Redesigning a minibinder for a Rhizobium MarR regulator

The target is a MarR family winged helix-turn-helix transcriptional regulator from an unclassified Rhizobium.

Target sequence: MSQSLYDQMNLLTRKVRKVFDHHARARGITLARGRLLRLLGAASEGLPQNVIAQEIEVEGPTLVRMLDGLEAQGYLFRESDPGDRRVKLVRLTEEGRRQSAEVEALAQAFRARLQEGLAPEDVAAFERVIVMMSKNVEALA

Starting binder: PFTDAELERIAEDPGGRFLLLSYIEREERRTGLPRSEARTRLARRLLRYSVRRWVSVFRFILGS

Predicted starting complex, target first:
């Protein structure tokens, strides 16, 4: 019984997320929170919430819940932008930066495990497919 | 409009399309569009949501 590529990709994405979340559970990190911490770790001056929502491709209410949780854990804080008080900047705490580094290490180890037995050319081809599909779907806007 | 949680539930229901009809009817009521156009609009939004989620997850895992 074959499934469409769409259904197979949705299933794979869900499985990857669940397996990652299981292995990162002891640290209170999910794949979603890890993506957020990684993004903030690369941004020394903090980022506005709307930029974060766009970069990790989530709706505003979803992002607010994620930010609330990470703030409660002491990994980030929010502050008003001095140039526009309606804009809130999100910045990592020192502990948040350490957690971001741990997330990178977990992701790297997890990636190595996922790629066992795969030829490098197949991994590269998959990455090209992902990039092209991203471009195609944005054109549907 | 559909929330991320609703779109995720639709995307995670492979082969089970009966719930999709109720979502199409909701889109009809919200927009006033004919059913075929409402179906197309929902399908486009679902496709965009799913592809964006795939890209986001795999960019994180592939290290890009």
């Amino acid at each position: 019984m074959s499934q469409s590529l769409y259904d197979q990709m949705n299933l794979l994405t869900r499985k990857v997320r669940k397996v990652f979340d299981h292995h990162a559970r002891a640290r209170g990190i999910t794949l979603a929170r890890g993506r957020l911490l990684r993004l903030l770790g690369a941004a020394s001056e903090g980022l506005p919430q709307n930029v974060i929502a766009q970069e990790i491709e989530v709706e505003g209410p979803t992002l607010v819940r994620m930010l609330d949780g990470l703030e409660a854990q002491g990994y980030l804080f929010r502050e008003s932008d001095p140039g526009d008080r309606r804009v809130k900047l999100v910045r990592l705490t020192e502990e948040g930066r350490r957690q971001s580094a741990e997330v990178e290490a977990l992701a790297q180890a997890f990636r190595a495990r996922l790629q066992e037995g795969l030829a490098p050319e197949d991994v590269a081809a998959f990455e090209r497919v992902i990039v092209m599909m991203s471009k195609n779907v944005e054109a549907l806007a | 409009p559909f929330t991320d949680a609703e779109l995720e539930r639709i995307a995670e229901d492979p082969g089970g399309r009966f719930l999709l009809l109720s979502y199409i009817e909701r889109e009809e009521r919200r927009t006033g569009l004919p059913r075929s156009e409402a179906r197309t609009r929902l399908a486009r939004r679902l496709l965009r949501y799913s592809v964006r989620r795939w890209v986001s997850v795999f960019r994180f895992i592939l290290g890009s």

Every structure and outcome here is a computed prediction, and none comes from a lab measurement.

The first round tries Trp54Met, and this variant is predicted to bind less tightly than its parent, the best design so far. Trp54, on the binder's third helix, rests against the target's Tyr6, Met9, Asn10, Thr13 and Met133 and hydrogen bonds to Asn10. With methionine, the binder has no reliably predicted position. A thin, flexible chain probably cannot replace the broad ring and its hydrogen bond donor, so Trp54 stays.

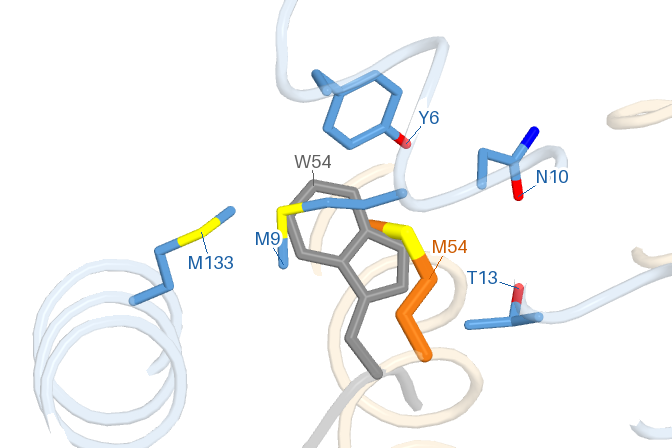
Trp54Met beside the target's Tyr6, Asn10 and Met133, with the old side chain in gray, the new one in orange and target residues in blue. Here and below, any dashes link polar atoms that lie close in one sampled model; only those that persist from model to model count as bonds in the text.

Ala11Phe, on the binder's first helix, is predicted to strengthen binding. Alanine offers a backbone hydrogen bond to the target's Asn10, whereas phenylalanine lies across Asn10, Thr13 and Arg14, and its backbone bonds to Arg14. The binder's Pro14 also settles against that arginine. Polar side chains have carbon-rich stems, and the ring likely gains by covering them. This variant becomes the parent.

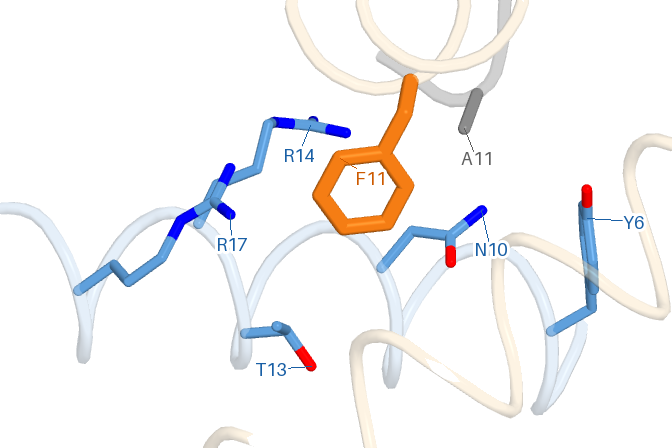
Ala11Phe with the target's Asn10, Thr13 and Arg14.

With Arg48Gly, predicted affinity drops sharply. This third-helix arginine leans on the target's Val137 and forms a salt bridge with Glu138, while glycine only grazes Val137. The binder's Phe11 and Pro14 also lose their packing against the target's Arg14. Glycine removes both reach and charge, and may loosen the helix too. Arg48 is kept.

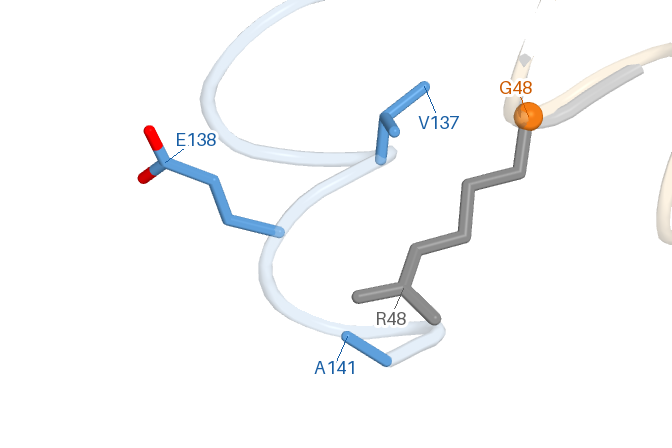
Arg48Gly near the target's Val137 and Glu138.

Leu47Val+Val55Ala leaves the design a stronger binder in the prediction. Both mutations shrink side chains on the third helix. Valine at 47 still meets the target's Tyr6, while alanine at 55 only brushes Ile130, where valine sat snugly. The contacts do not explain the gain, and neither mutation can be credited alone. Both pass into the new parent.

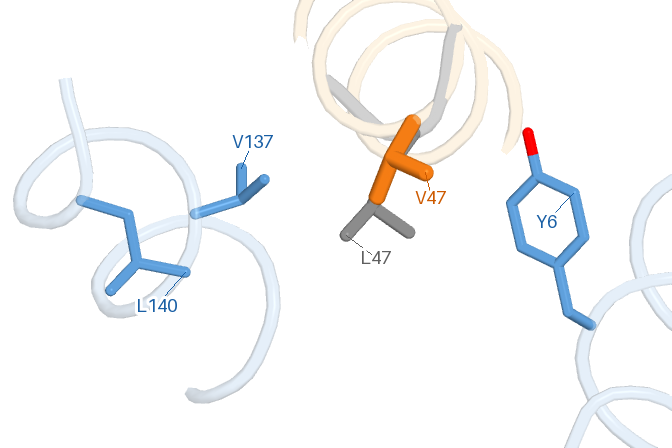
Leu47Val among the target's Tyr6, Val137 and Leu140.

Binding after Glu8Ile+Ser50Tyr is predicted to be greatly reduced. In the parent, Glu8 on the first helix forms a salt bridge with the target's Arg17, and Ser50 on the third hydrogen bonds to Tyr6 and Asn10. The variant finds no dependable binding position. Isoleucine cannot pair with a charge, and tyrosine may be too bulky for the serine's spot, but either could be responsible. Both are discarded.

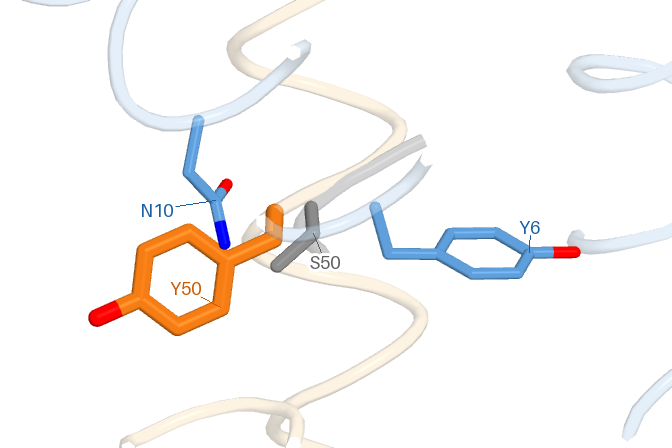
Ser50Tyr beside the target's Tyr6 and Asn10.

The Val47Ala+Phe60Tyr variant is expected to bind the target worse. Alanine gives up most of valine's contact with the target's Tyr6. Near the end of the third helix, tyrosine occupies much the same pocket as Phe60, lined by the target's Phe20, Leu31, Gly34, Arg35, Arg38 and Ala107, but loses Val103. The binder's Phe11 also slips off the target's Thr13 and Arg14. The cost could lie in lost packing at 47, a hydroxyl in a greasy pocket, or both. The parent stands.

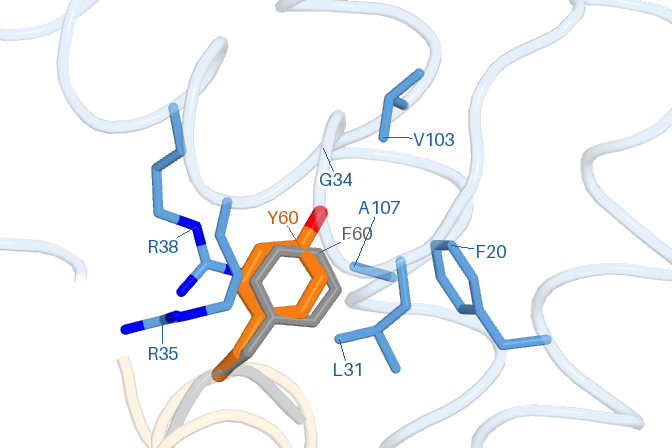
Phe60Tyr with the target's Phe20, Leu31, Arg35 and Val103.

The Thr3Asn variant is predicted to bind less tightly than the parent. This position lies in the loop at the binder's start, and neither residue touches the target consistently, so the contacts offer no explanation. Threonine stays.

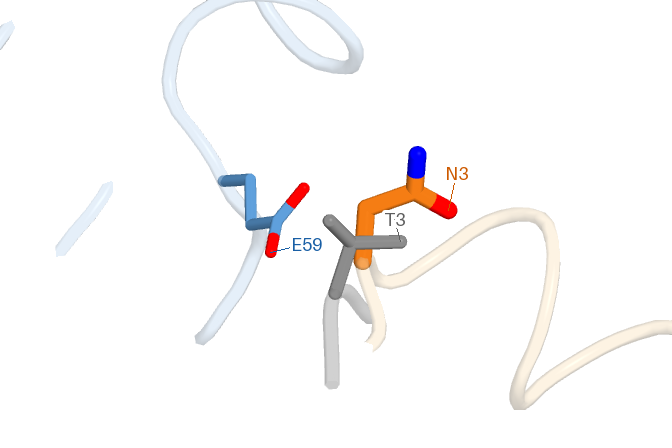
Thr3Asn and the target's Glu59.

Phe60Asp is predicted to weaken binding severely. Phenylalanine fills the pocket around the target's Phe20, Leu31, Val103 and Ala107, and with aspartate the complex can no longer be modelled with confidence. The target's Arg35 and Arg38 might seem inviting to an acid, but this site appears to want a nonpolar ring, and burying a charge is costly. Phe60 remains.

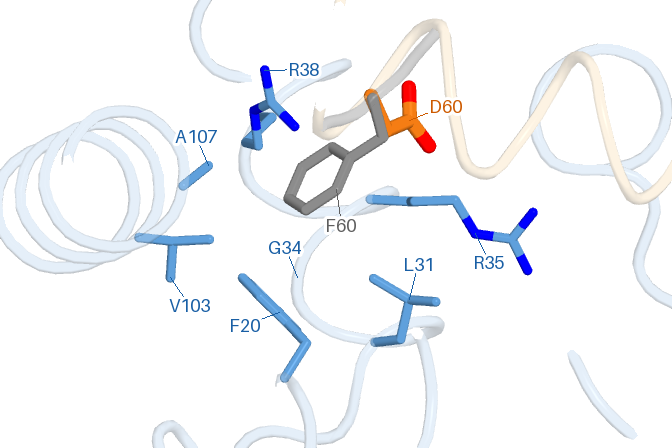
Phe60Asp amid the target's Phe20, Leu31, Arg35 and Arg38.

With Pro14Val, computed affinity falls steeply. The binder's Pro14 sits in the loop after the first helix and rests on the target's Arg14. The valine variant has no trustworthy placement on the target. Since valine is similar in size, the loss may have more to do with the way proline restrains the backbone. The parent keeps its proline.

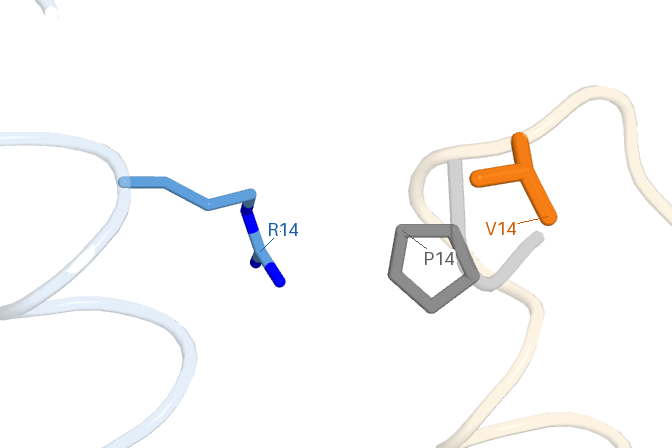
Pro14Val, laid onto the parent's pose, next to the target's Arg14.

Phe11Ala+Val47Leu, which restores two starting residues, leaves a much weaker binder by prediction. Alanine makes only glancing contact with the target's Tyr6 and Asn10, and the binder's Pro14 comes away from the target's Arg14. Leucine still meets Tyr6 and adds Val137. Losing the ring is a likely contributor, given what Ala11Phe did alone, although leucine's share is unknown. Phe11 and Val47 both stay.

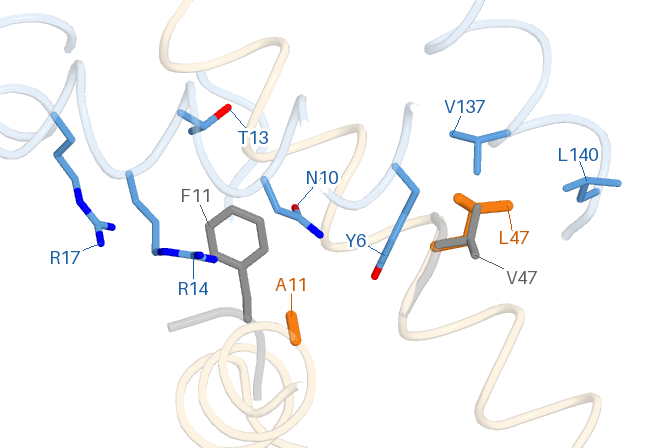
Phe11Ala+Val47Leu with the target's Tyr6, Asn10, Arg14 and Val137.

Predicted binding after Pro14Phe is sharply reduced. Phenylalanine abandons proline's contact with the target's Arg14 and just skims Tyr6. The first helix seems to shift: the binder's Ile10 and Asp13 find new contacts, but Glu8 loses its salt bridge to the target's Arg17, and Phe11 leaves the target's Asn10 and Thr13. Together with the valine result, this suggests that proline holds the helix in place. It is retained.

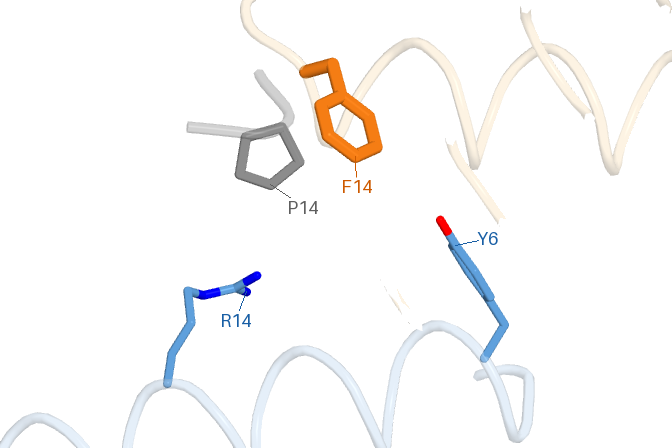
Pro14Phe with the target's Tyr6 and Arg14.

The Trp54Phe+Ile61Leu variant is modelled as binding far worse. In the parent, Trp54 hydrogen bonds to the target's Asn10, and Ile61, at the end of the third helix, nestles against Phe20, Leu31, Phe110 and Arg111. The variant yields no convincing complex. Like methionine, phenylalanine is smaller than tryptophan and lacks its ring NH, which makes it a suspect, but leucine's different branching could matter too. Neither is adopted.

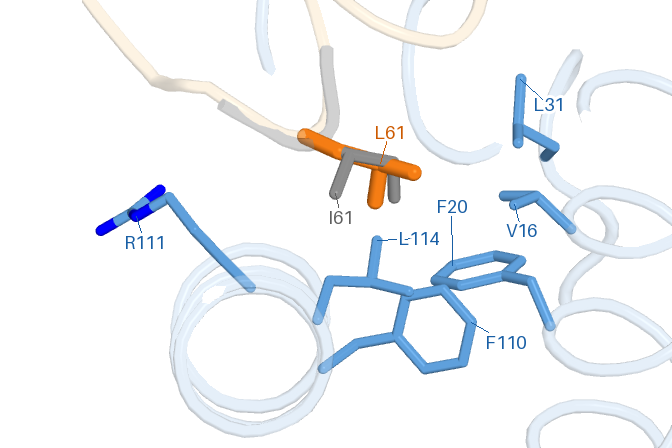
Ile61Leu among the target's Phe20, Leu31, Phe110 and Arg111.

The Arg53Gln variant is predicted to bind more tightly than the parent. On the third helix, Arg53 forms a salt bridge with the target's Glu57 but also sits close to the positive charge of Arg17. Glutamine gives up the bridge and hydrogen bonds to Arg17 instead. Turning repulsion into a favorable contact probably outweighs the loss. Further along, the binder's Ile61 reaches the target's Ala107, and the backbone of Leu62 bonds to Arg111. Gln53 joins the parent.

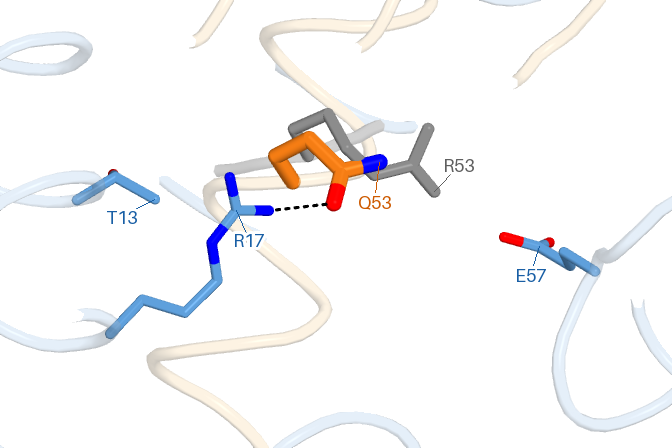
Arg53Gln with the target's Arg17 and Glu57.

Ile61Tyr is expected to weaken binding. Tyrosine keeps isoleucine's contacts with the target's Phe20, Ala107, Phe110 and Arg111 and reaches Val16 and Leu114, but lets go of Leu31. The backbone bond to Arg111 moves from the binder's Leu62 to residues 60 and 61. The larger, more polar side chain may fit this greasy site less well despite its wider reach. Ile61 stays.

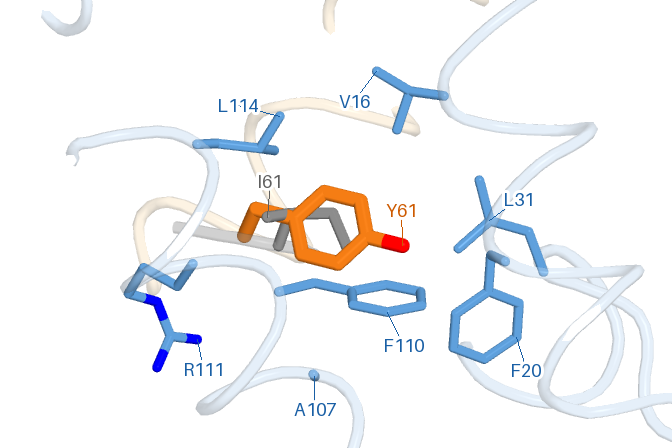
Ile61Tyr with the target's Val16, Leu31, Arg111 and Leu114.

When Thr3Asn is tried on the current parent, predicted affinity stays about the same. Both residues only flick past the target's Glu59, and the binder's Ser56 loses a hydrogen bond to the target's Arg35 without evident cost. The earlier penalty may therefore reflect a different parent or variation between predictions. Asparagine helps in neither case, and threonine is kept.

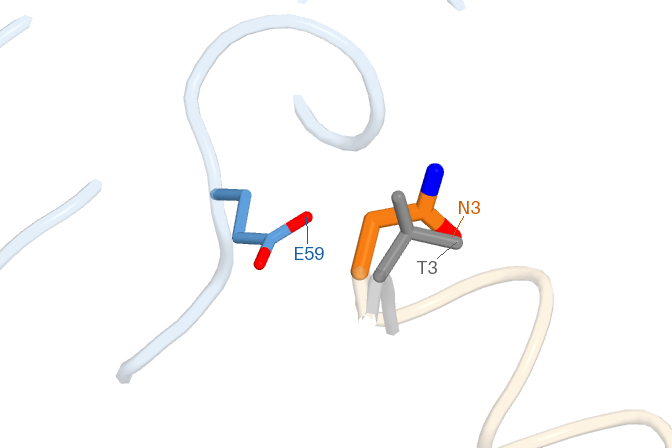
Thr3Asn near the target's Glu59.

Arg44Ile leaves an equally good binder, as far as the prediction can tell. This third-helix arginine hardly reaches the target's Ala141, while isoleucine sits against Leu140. The new nonpolar contact is at the rim of the interface, which may be why it adds little. The mutation is not carried forward.

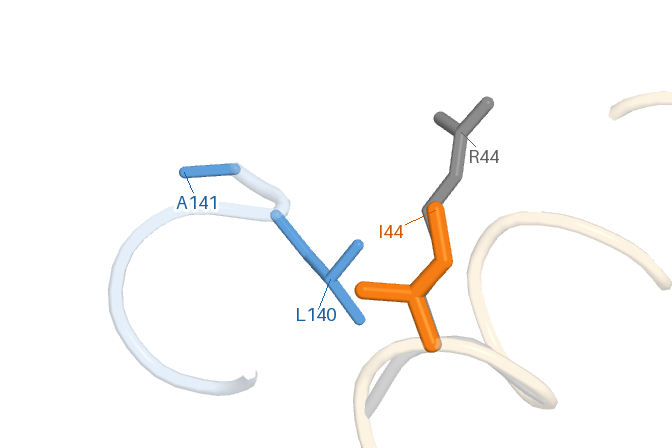
Arg44Ile beside the target's Leu140 and Ala141.

The best design overall carries Ala11Phe+Leu47Val+Val55Ala+Arg53Gln. It is predicted to bind far better than the starting binder, with a confidently modelled interface.

Final binder: PFTDAELERIFEDPGGRFLLLSYIEREERRTGLPRSEARTRLARRLVRYSVRQWASVFRFILGS

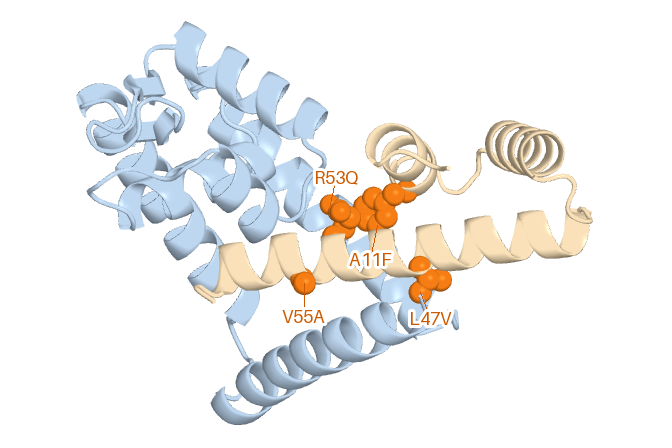
The final complex, with the target in pale blue, the binder in pale orange and side chains that differ from the start as orange spheres.

For this target, the predictions favor a third helix anchored by nonpolar side chains: tryptophan at 54 against the target's Tyr6, Met9 and Asn10, phenylalanine at 60 in the pocket by Phe20 and Leu31, and isoleucine at 61 beside Phe110. The binder's Val51, Val57 and Phe58 extend this surface, though they are never varied. Valine at 47 and alanine at 55 are favored as a pair. On the first helix, the predictions prefer an aromatic ring at 11, followed by proline at 14, both resting on the target's Arg14.

Around that core, they favor a long, positive arginine at 48 near the target's Val137 and Glu138, and a neutral hydrogen bonding residue at 53 facing the target's Arg17. The binder's Glu8 and Ser50 look worth keeping, although they are only changed together. The changes to avoid are shrinking Trp54, putting an acid at 60 or tyrosine at 61, stripping Arg48 to glycine, replacing Pro14, and setting a positive charge beside the target's Arg17. The mutations tried at the binder's outlying positions 3 and 44 bring no predicted gain.